An antibody Fv against the putative dimethylsulfoniopropionate lyase DddL

The starting design is an antibody Fv modelled against DddL from Cereibacter sphaeroides.

Target: MHSLSERVEQLRLNDCPDWLYLLHEFDALYRQGSDGGSRPIRTHRKRVRDSLALIVEANPAVNDRPPEVKPVTAHLGRALDLGERGAVQGMSRALARVAGRLTWEYGYEKVPKALARKYAYCEILGPRGPICAERLILGFVLFAPSTTYPQHSHKDIEESYISVAGAWSENDAAVHAPGSLILNRPGLEHRITTGDLSPCLLAYAWTGSEERLNQPGMKLSSPRKARIEKGI

Starting design: VH: EVQLVQSGAEVKKPGESLKISCKASGYSFTRYFINWVRQMPGKGLEWMGRIYPGDSDTNYAGKFKDQVTISADKSISTAYLQWSSLKASDTAMYYCAKLWDTWSHFDSWGQGTLVTVSS VL: DIQMTQSPSSLSASVGDRVTITCRASQDIWYYLNWYQQKPGKAPKLLIYMADDLETGVPSRFSGSGSGTDFTFTISSLQPEDIATYYCQQYDNWPWTFGQGTKVEIK

Here is the predicted structure of the unmutated complex.
């Protein structure tokens, strides 16, 4: 009498051409638009690209998650249409191929009800998958029109946003064009405000220590908590 | 120009307390970690710990936890390394160093503070 | 703790020689590795970060390579001012750790 041992084939990135295509577009997004950026931005872009190259080479596990929607995801189709007409259309096309498989969620332990109607994010690559990684997180965040996303800061995590579609500004600064990268610096307040007529879709990347990137949840900072200490 | 200026050399006896300082200028003190690195005579470098002056969040290497205290006074842009009771084995050069970013490398170093502990 | 082992612990070479120092991590640290130079009586100075990126102002004769567990630091043509001790340092996981150092001297 022998017990049956059953092997369940683990999906790997090389078996998933639509995920591979999306990661190719992330690499292209972080390679392009790096002209003349500041040294912190150029270094961050290299970190993302080098990390992504190592992850892709390792042929990581892919653990599909059940699709989830949020109220804001009603805007996704329009955001993708806008992105196809813009400077980063390849990313919009790649995301559209997997749009029905995305798990939209809130990243904070507690989310104000008003904000819950106006934003959500999906992780593409990271500790929670679907593409498994420990030292890089890639994803998208989607905003409704007329959204102000609260300030927050990270001491151990380097975070960037690149617009795929829609207009937005950081800390009441000039409106950012699609393809532009904003690097969230430690201790600085960063508040995202989206335009009145269109949704906004941002790609994001987090680089940092493995320990920090594996932490569950992050808390939203209020404007009072996110205030930057004055310099010297 | 980023500068980290440390307090002067110290000669102490075992059991005495000591607090050495690292005064920062040329950047926003509260927005970058300050680290402490020990170098025993004739030996290599050892990371001791760090502090984020903006909120006093502090991390120690295990061998230094509960052996030293790292602190900062953001009103005068100064970080500190402190012993409540020095041992002869604390004889070393101590450097403060600033991270270039949040976690990756030390782009600026203080000149060092030599601490000599002898009976 | 991640142990960083440098090899050799010391070396002596002539001006113009190619110098190679290796650094091995006790576990996979990706590219999370820096190289520092320390001249006698001075604080350490960053030369290379992210395994292979030169710091601003560092001469091009210095280079780094590697990922994972095995890293190499190279001086393509040793100069008299390169007399120093060189340290690798990992920043993948706490506590951050340095190699024991490699002392480079001129013959």
């Amino acid at each position: 009498m022998h017990s049956l041992s059953e092997r369940v084939e683990q999906l790997r990135l090389n078996d998933c051409p639509d995920w591979l295509y999306l990661l190719h577009e992330f690499d292209a997004l972080y390679r392009q638009g790096s002209d003349g950026g500041s040294r912190p931005i150029r270094t961050h872009r290299k970190r993302v690209r080098d990390s992504l190259a190592l992850i892709v080479e390792a042929n990581p596990a892919v653990n599909d998650r059940p699709p989830e929607v949020k109220p804001v995801t009603a805007h996704l189709g329009r955001a993708l249409d806008l992105g196809e007409r813009g400077a980063v259309q390849g990313m919009s096309r790649a995301l559209a191929r997997v749009a029905g498989r995305l798990t939209w969620e809130y990243g904070y332990e507690k989310v104000p009800k008003a904000l819950a109607r106006k934003y959500a994010y999906c992780e593409i690559l990271g500790p929670r998958g679907p593409i498994c990684a420990e030292r890089l997180i890639l994803g998208f965040v989607l905003f409704a029109p007329s959204t102000t996303y609260p300030q927050h800061s990270h001491k151990d995590i380097e975070e960037s946003y690149i617009s795929v579609a829609g207009a937005w500004s950081e800390n009441d600064a000039a409106v950012h064009a699609p393809g532009s990268l904003i690097l969230n610096r430690p201790g600085l307040e960063h508040r995202i405000t989206t335009g009145d007529l269109s949704p906004c879709l941002l790609a994001y990347a987090w680089t940092g220590s493995e320990e920090r990137l594996n932490q569950p949840g992050m808390k939203l900072s209020s404007p009072r908590k996110a205030r930057i200490e004055k310099g010297i | 120009e980023v500068q980290l200026v440390q307090s002067g050399a110290e000669v102490k006896k075992p059991g005495e307390s000591l607090k050495i300082s690292c005064k920062a200028s040329g950047y926003s003190f509260t927005r970058y970690f300050i680290n402490w690195v020990r170098q025993m005579p004739g030996k290599g470098l050892e990371w001791m710990g760090r502090i984020y002056p903006g909120d006093s969040d502090t991390n120690y290497a295990g061998k230094f936890k509960d052996q030293v205290t790292i602190s900062a006074d953001k009103s005068i842009s100064t970080a500190y390394l402190q012993w409540s009771s020095l041992k002869a084995s604390d004889t070393a050069m101590y450097y403060c160093a600033k991270l270039w970013d949040t976690w990756s490398h030390f782009d600026s170093w203080g000149q060092g503070t030599l601490v000599t502990v002898s009976s | 703790d991640i142990q960083m082992t440098q090899s050799p612990s010391s070396l002596s070479a002539s001006v113009g020689d190619r110098v190679t120092i290796t650094c091995r991590a006790s576990q996979d640290i990706w590219y999370y590795l820096n190289w520092y130079q320390q001249k006698p009586g001075k604080a350490p100075k960053l030369l290379i970060y992210m395994a292979d990126d030169l710091e601003t102002g560092v001469p091009s004769r210095f280079s780094g390579s590697g990922s994972g567990t095995d890293f190499t630091f190279t001086i393509s043509s040793l100069q008299p001012e390169d007399i120093a001790t060189y340290y690798c340092q990992q920043y993948d996981n706490w506590p951050w750790t340095f190699g024991q150092g490699t002392k480079v001297e001129i013959k």

All structures here are predicted, and every outcome is computed from them rather than measured. Numbering is sequential along each chain. Binder residues are marked HC (heavy chain) or LC (light chain), and unmarked residues belong to the target.

The heavy chain surrounds the target loop bearing Lys155 and Asp156, while CDR-H3 also reaches the helix that runs from Arg39 to Ile55. The light chain lies along that helix, with acidic CDR-L2 side chains meeting Arg39 and Lys46 and aromatic CDR-L1 side chains covering Ser51 and Leu54. This design is the first template, meaning the best so far, from which each mutant is made and against which it is judged.

The first mutant is HC p.Phe33Met/p.Gly54Lys with LC p.Tyr32Gln. HC Phe33 rests against Lys155, HC Gly54 has no consistent contact, and LC Tyr32 leans on Arg135. The predicted effect is strongly negative. The mutant cannot be placed reliably on the target. Losing two rings that support long basic side chains may be responsible, as may adding a positive charge near Lys155.

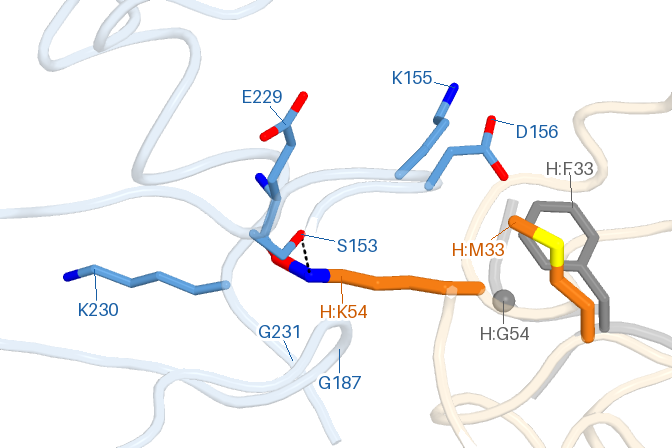
HC p.Phe33Met/p.Gly54Lys near target Lys155, Asp156 and Gly187, with old side chains gray, new ones orange and target residues blue. Here and below, any dashes link polar atoms that lie close in one sampled model; only those that persist from model to model count as bonds in the text.

HC p.Phe33Met is next paired with LC p.Thr56Gln, changing the ring on Lys155 and a threonine hydrogen-bonded to Arg39. This is predicted to be very damaging, and the pose is uncertain. Suspicion falls on the methionine common to both mutants, although it is not tested alone.

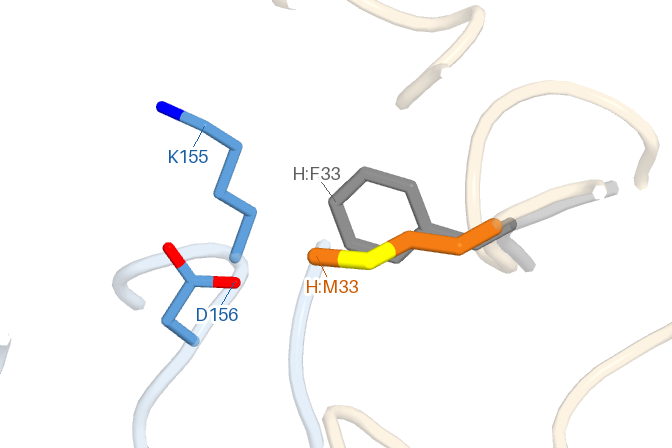
HC p.Phe33Met beside target Lys155 and Asp156.

HC p.Asp57Met with LC p.Asp53Asn/p.Glu55Tyr replaces three acids that form salt bridges to Lys155, Lys46 and Arg39, respectively. The predicted effect is sharply negative, with no dependable binding geometry. Neutralizing all three probably spoils the charge match with this basic surface.

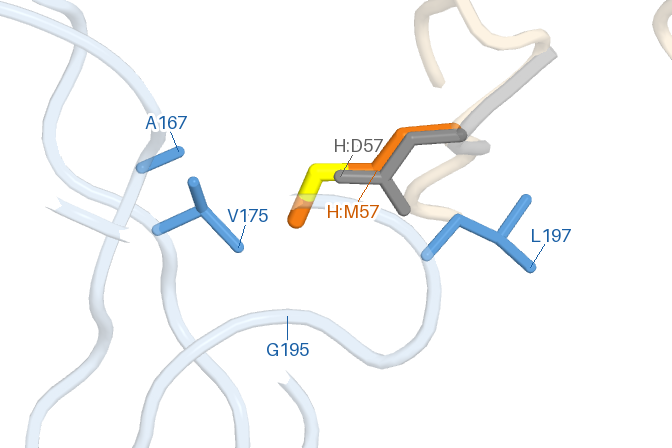
HC p.Asp57Met, with the template laid onto the mutant's pose, near target Ala167, Val175 and Leu197.

In HC p.Phe33Trp/p.Thr102Ala with LC p.Trp94Arg, the outgoing phenylalanine touches Lys155, the threonine touches Lys155, Asp156 and Pro186, and the tryptophan only grazes Glu211. The combination is predicted to be advantageous and becomes the template. HC Trp33 stays against Lys155 and adds a hydrogen bond to Asp156, HC Ala102 sits against Asp156, and LC Arg94 forms a salt bridge with Glu211. Both new polar contacts plausibly help, but the three contributions cannot be separated.

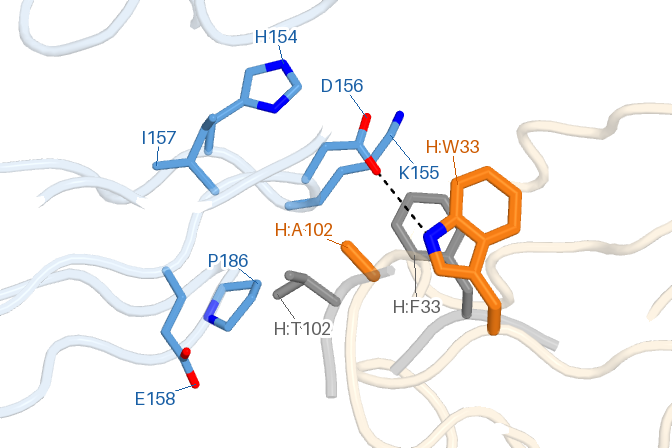
HC p.Phe33Trp/p.Thr102Ala among target Lys155, Asp156, Ile157 and Pro186.

HC p.Trp33Arg with LC p.Arg94Trp exchanges the indole at Lys155 and Asp156 and the arginine paired with Glu211. The pair is predicted to be severely damaging, leaving no trustworthy pose. An arginine may be repelled by Lys155, and tryptophan cannot supply the salt bridge to Glu211.

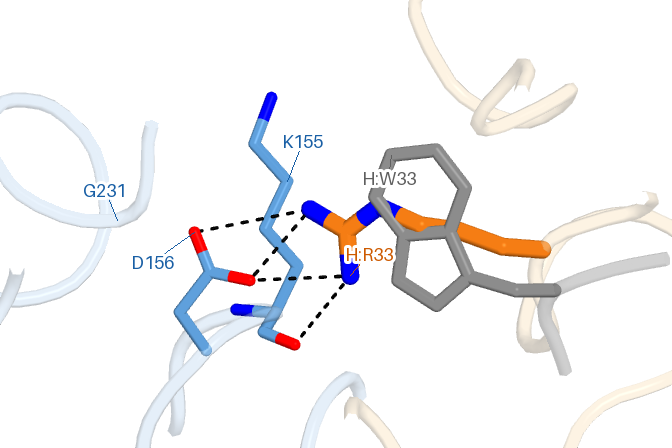
HC p.Trp33Arg beside target Lys155 and Asp156.

HC p.Tyr52Asn/p.Ala102Thr with LC p.Arg94Trp alters residues that contact Lys155, Asp156 and Glu211, in that order. Here the predicted effect is strongly negative, and the complex is poorly defined. Two mutations restore starting residues and the other strips a ring from Lys155, so the cost may be shared.

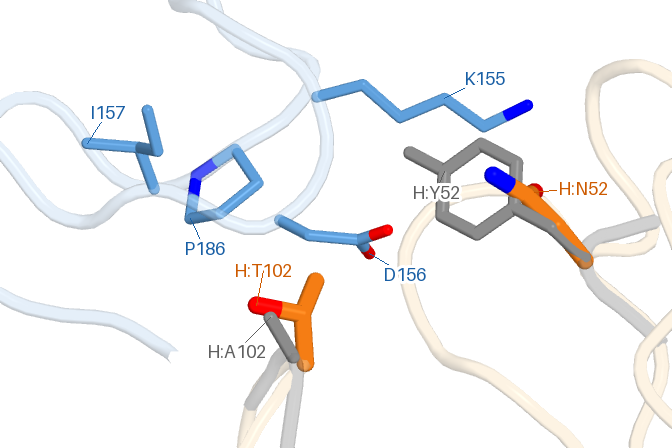
HC p.Tyr52Asn/p.Ala102Thr, with the template laid onto the mutant's pose, near target Lys155, Asp156 and Pro186.

LC p.Tyr31Asp replaces a tyrosine that lies across target Asp50, Ser51 and Leu54 and hydrogen-bonds to Ser51 and the Arg47 backbone. This single mutation is predicted to be highly damaging. No reliable pose emerges. Aspartate is probably too short to cover this stretch of helix, and it would bring a like charge toward target Asp50.

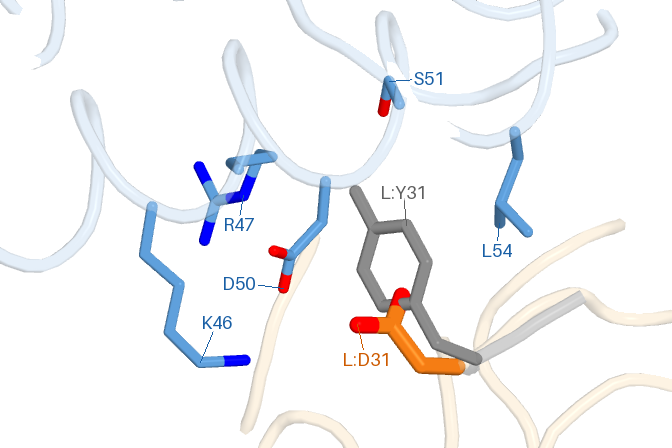
LC p.Tyr31Asp against target Arg47, Asp50, Ser51 and Leu54.

HC p.Asp57Gln changes one of the acids salt-bridged to Lys155. Its predicted effect is strongly negative, and the Fv's placement becomes uncertain. Since glutamine can still form hydrogen bonds, the charge appears to matter, though the extra length could also interfere. That reading fits the earlier mutant with methionine here.

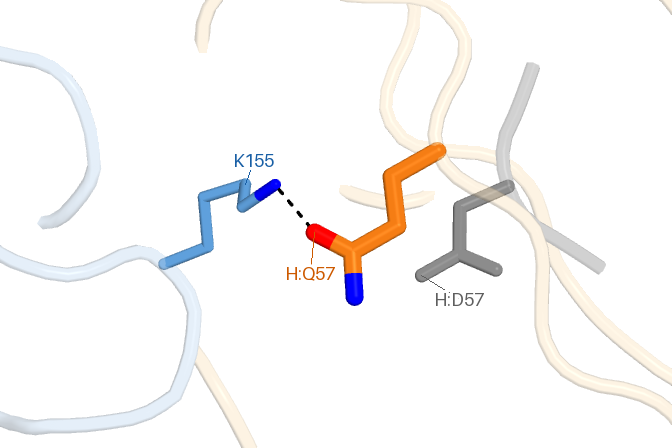
HC p.Asp57Gln beside target Lys155.

HC p.Trp100Met is combined with LC p.Arg94Trp. HC Trp100 covers Arg39, Pro40 and Thr43 and makes a backbone hydrogen bond to Arg185, while LC Arg94 pairs with Glu211. The mutant is predicted to be very damaging and has no settled pose. Methionine may be a poor substitute for the broad indole, but every mutant that gives up LC Arg94 has fared badly, so the cause remains open.

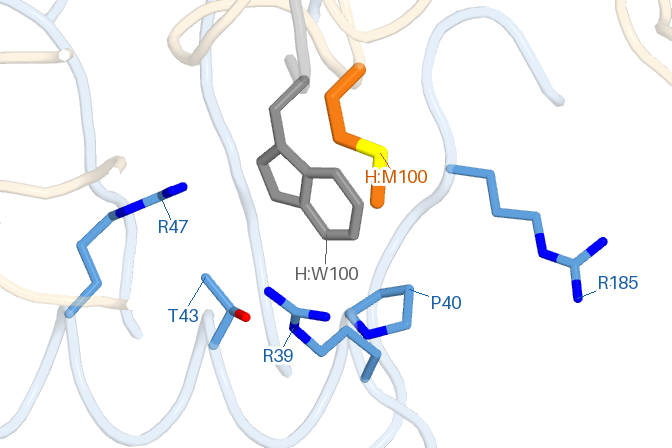
HC p.Trp100Met near target Arg39, Pro40, Thr43 and Arg185.

LC p.Met50Asp replaces a methionine lying against Lys46 and Arg47. The predicted effect is strongly positive, and this mutant becomes the template. LC Asp50 forms a salt bridge with Arg47, suggesting that an acid suits this basic patch better than a nonpolar chain. Elsewhere, HC Arg31 now touches Gly187, HC Ala102 reaches Ile157, and HC Trp33 hydrogen-bonds to the Lys155 backbone.

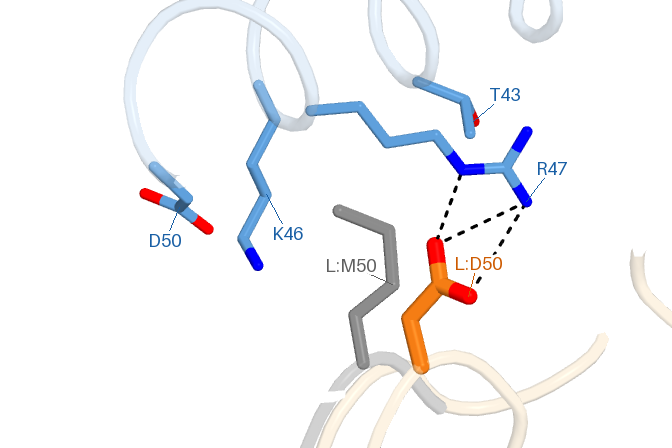
LC p.Met50Asp beside target Thr43, Lys46 and Arg47.

HC p.Arg31Ser with LC p.Asn93His changes the arginine on Gly187 and an asparagine that just brushes Glu210. The pair is predicted to be tolerated, without gain, so the template stays. HC Ser31 touches Pro186 and hydrogen-bonds to the Gly187 backbone, while LC His93 finds no lasting partner. Contacts around Lys155 are both gained and lost, perhaps cancelling out.

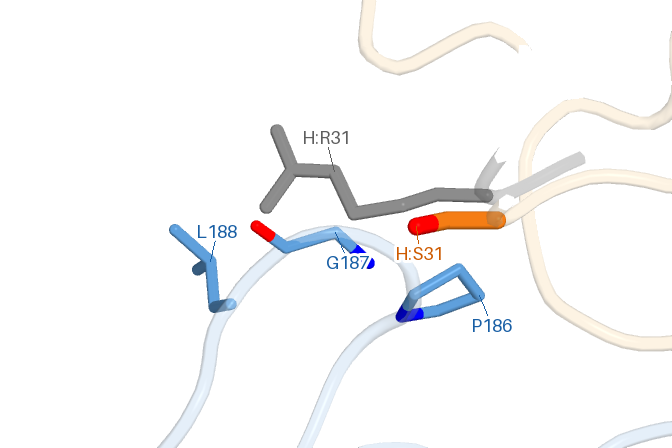
HC p.Arg31Ser near target Pro186, Gly187 and Leu188.

HC p.Arg31Leu puts a nonpolar side chain in place of the same arginine on Gly187. The predicted effect is neutral, and the mutation is not kept. Leucine fits against Pro186 and Gly187, while some contacts with Lys155 and Asp156 rearrange. This position seems to accept quite different chemistries.

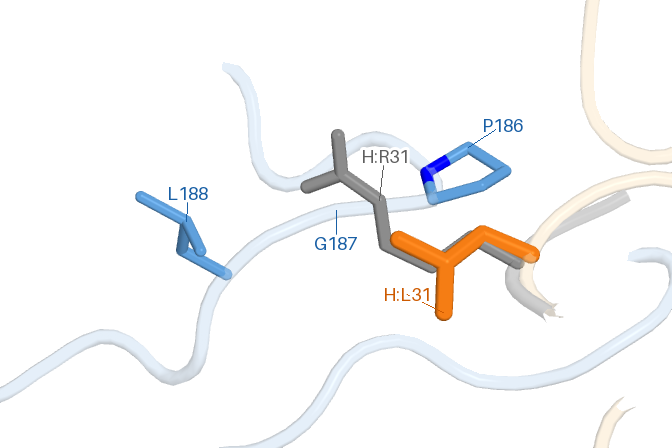
HC p.Arg31Leu near target Pro186, Gly187 and Leu188.

HC p.Arg31Ser with LC p.Asp53Asn changes that arginine together with an aspartate salt-bridged to Lys46. This mutant is predicted to be advantageous and takes over as the template. HC Ser31 again meets Pro186 and the Gly187 backbone, and LC Asn53 holds Lys46 through a hydrogen bond. Neighbouring LC Asp52 still pairs with that lysine, which may make a second charge dispensable. The contacts do not clearly explain the gain, and neither mutation is tested alone.

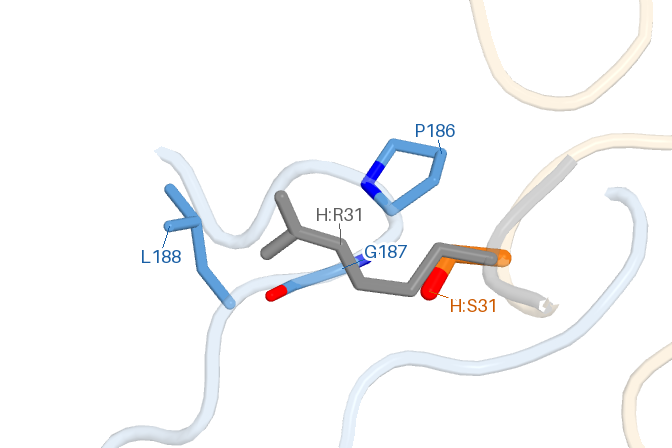
HC p.Arg31Ser alongside target Pro186, Gly187 and Leu188.

HC p.Trp103Gln with LC p.Glu55Trp replaces an indole spanning Asp156, Thr207, Gly208 and Ser209 and an acid paired with Arg39. The exchange is predicted to be tolerated but no better, leaving the template unchanged. HC Gln103 hydrogen-bonds to Thr207 and, through its backbone, to Arg212, while LC Trp55 lies against Arg39. These contacts may compensate for those given up.

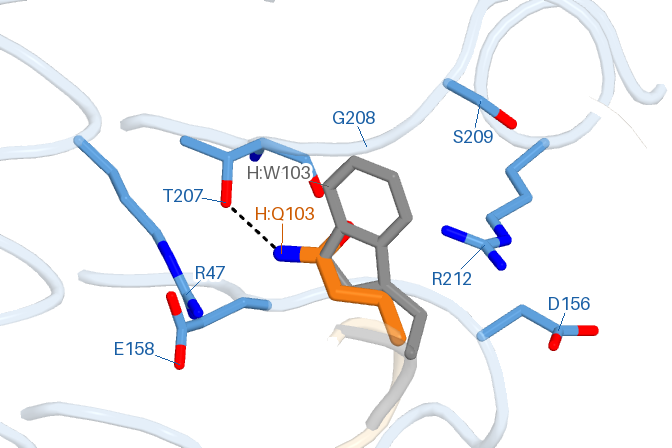
HC p.Trp103Gln among target Asp156, Thr207, Gly208, Ser209 and Arg212.

The best design carries HC p.Arg31Ser/p.Phe33Trp/p.Thr102Ala and LC p.Met50Asp/p.Asp53Asn/p.Trp94Arg. Relative to the start, the combined predicted effect is strongly positive, and the interface is modelled with confidence.

Final design: VH: EVQLVQSGAEVKKPGESLKISCKASGYSFTSYWINWVRQMPGKGLEWMGRIYPGDSDTNYAGKFKDQVTISADKSISTAYLQWSSLKASDTAMYYCAKLWDAWSHFDSWGQGTLVTVSS VL: DIQMTQSPSSLSASVGDRVTITCRASQDIWYYLNWYQQKPGKAPKLLIYDADNLETGVPSRFSGSGSGTDFTFTISSLQPEDIATYYCQQYDNRPWTFGQGTKVEIK

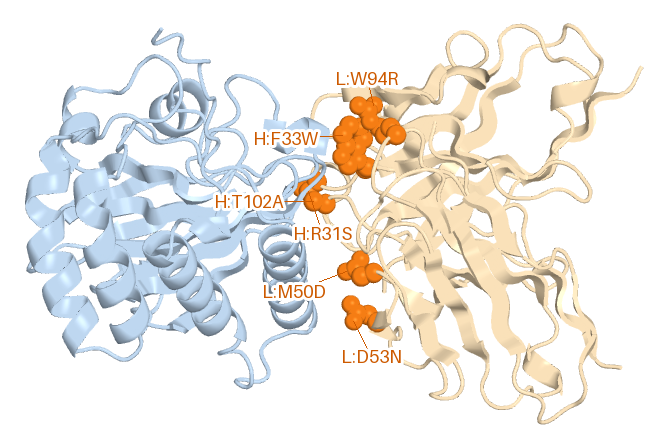
The whole final complex, with the target pale blue, the binder pale orange and side chains that differ from the start as orange spheres.

For this target, the predictions favor precisely placed acids supported by aromatic rings. Single mutations give the clearest evidence: aspartate at LC 50 facing Arg47, aspartate at HC 57 facing Lys155, and tyrosine at LC 31 across Ser51 and Leu54. Combined mutations suggest, less firmly, keeping HC Trp33 and HC Tyr52 around Lys155, HC Trp100 on the helix, a small HC Ala102 by Asp156, and LC Arg94 opposite Glu211. There appears to be more freedom at HC 31, HC 103 and LC 55, and a neutral amide can serve at LC 53. The predictions disfavor neutralizing HC Asp57, placing an acid at LC 31 beside target Asp50 and, probably, trading the rings around Lys155 for nonaromatic or basic side chains.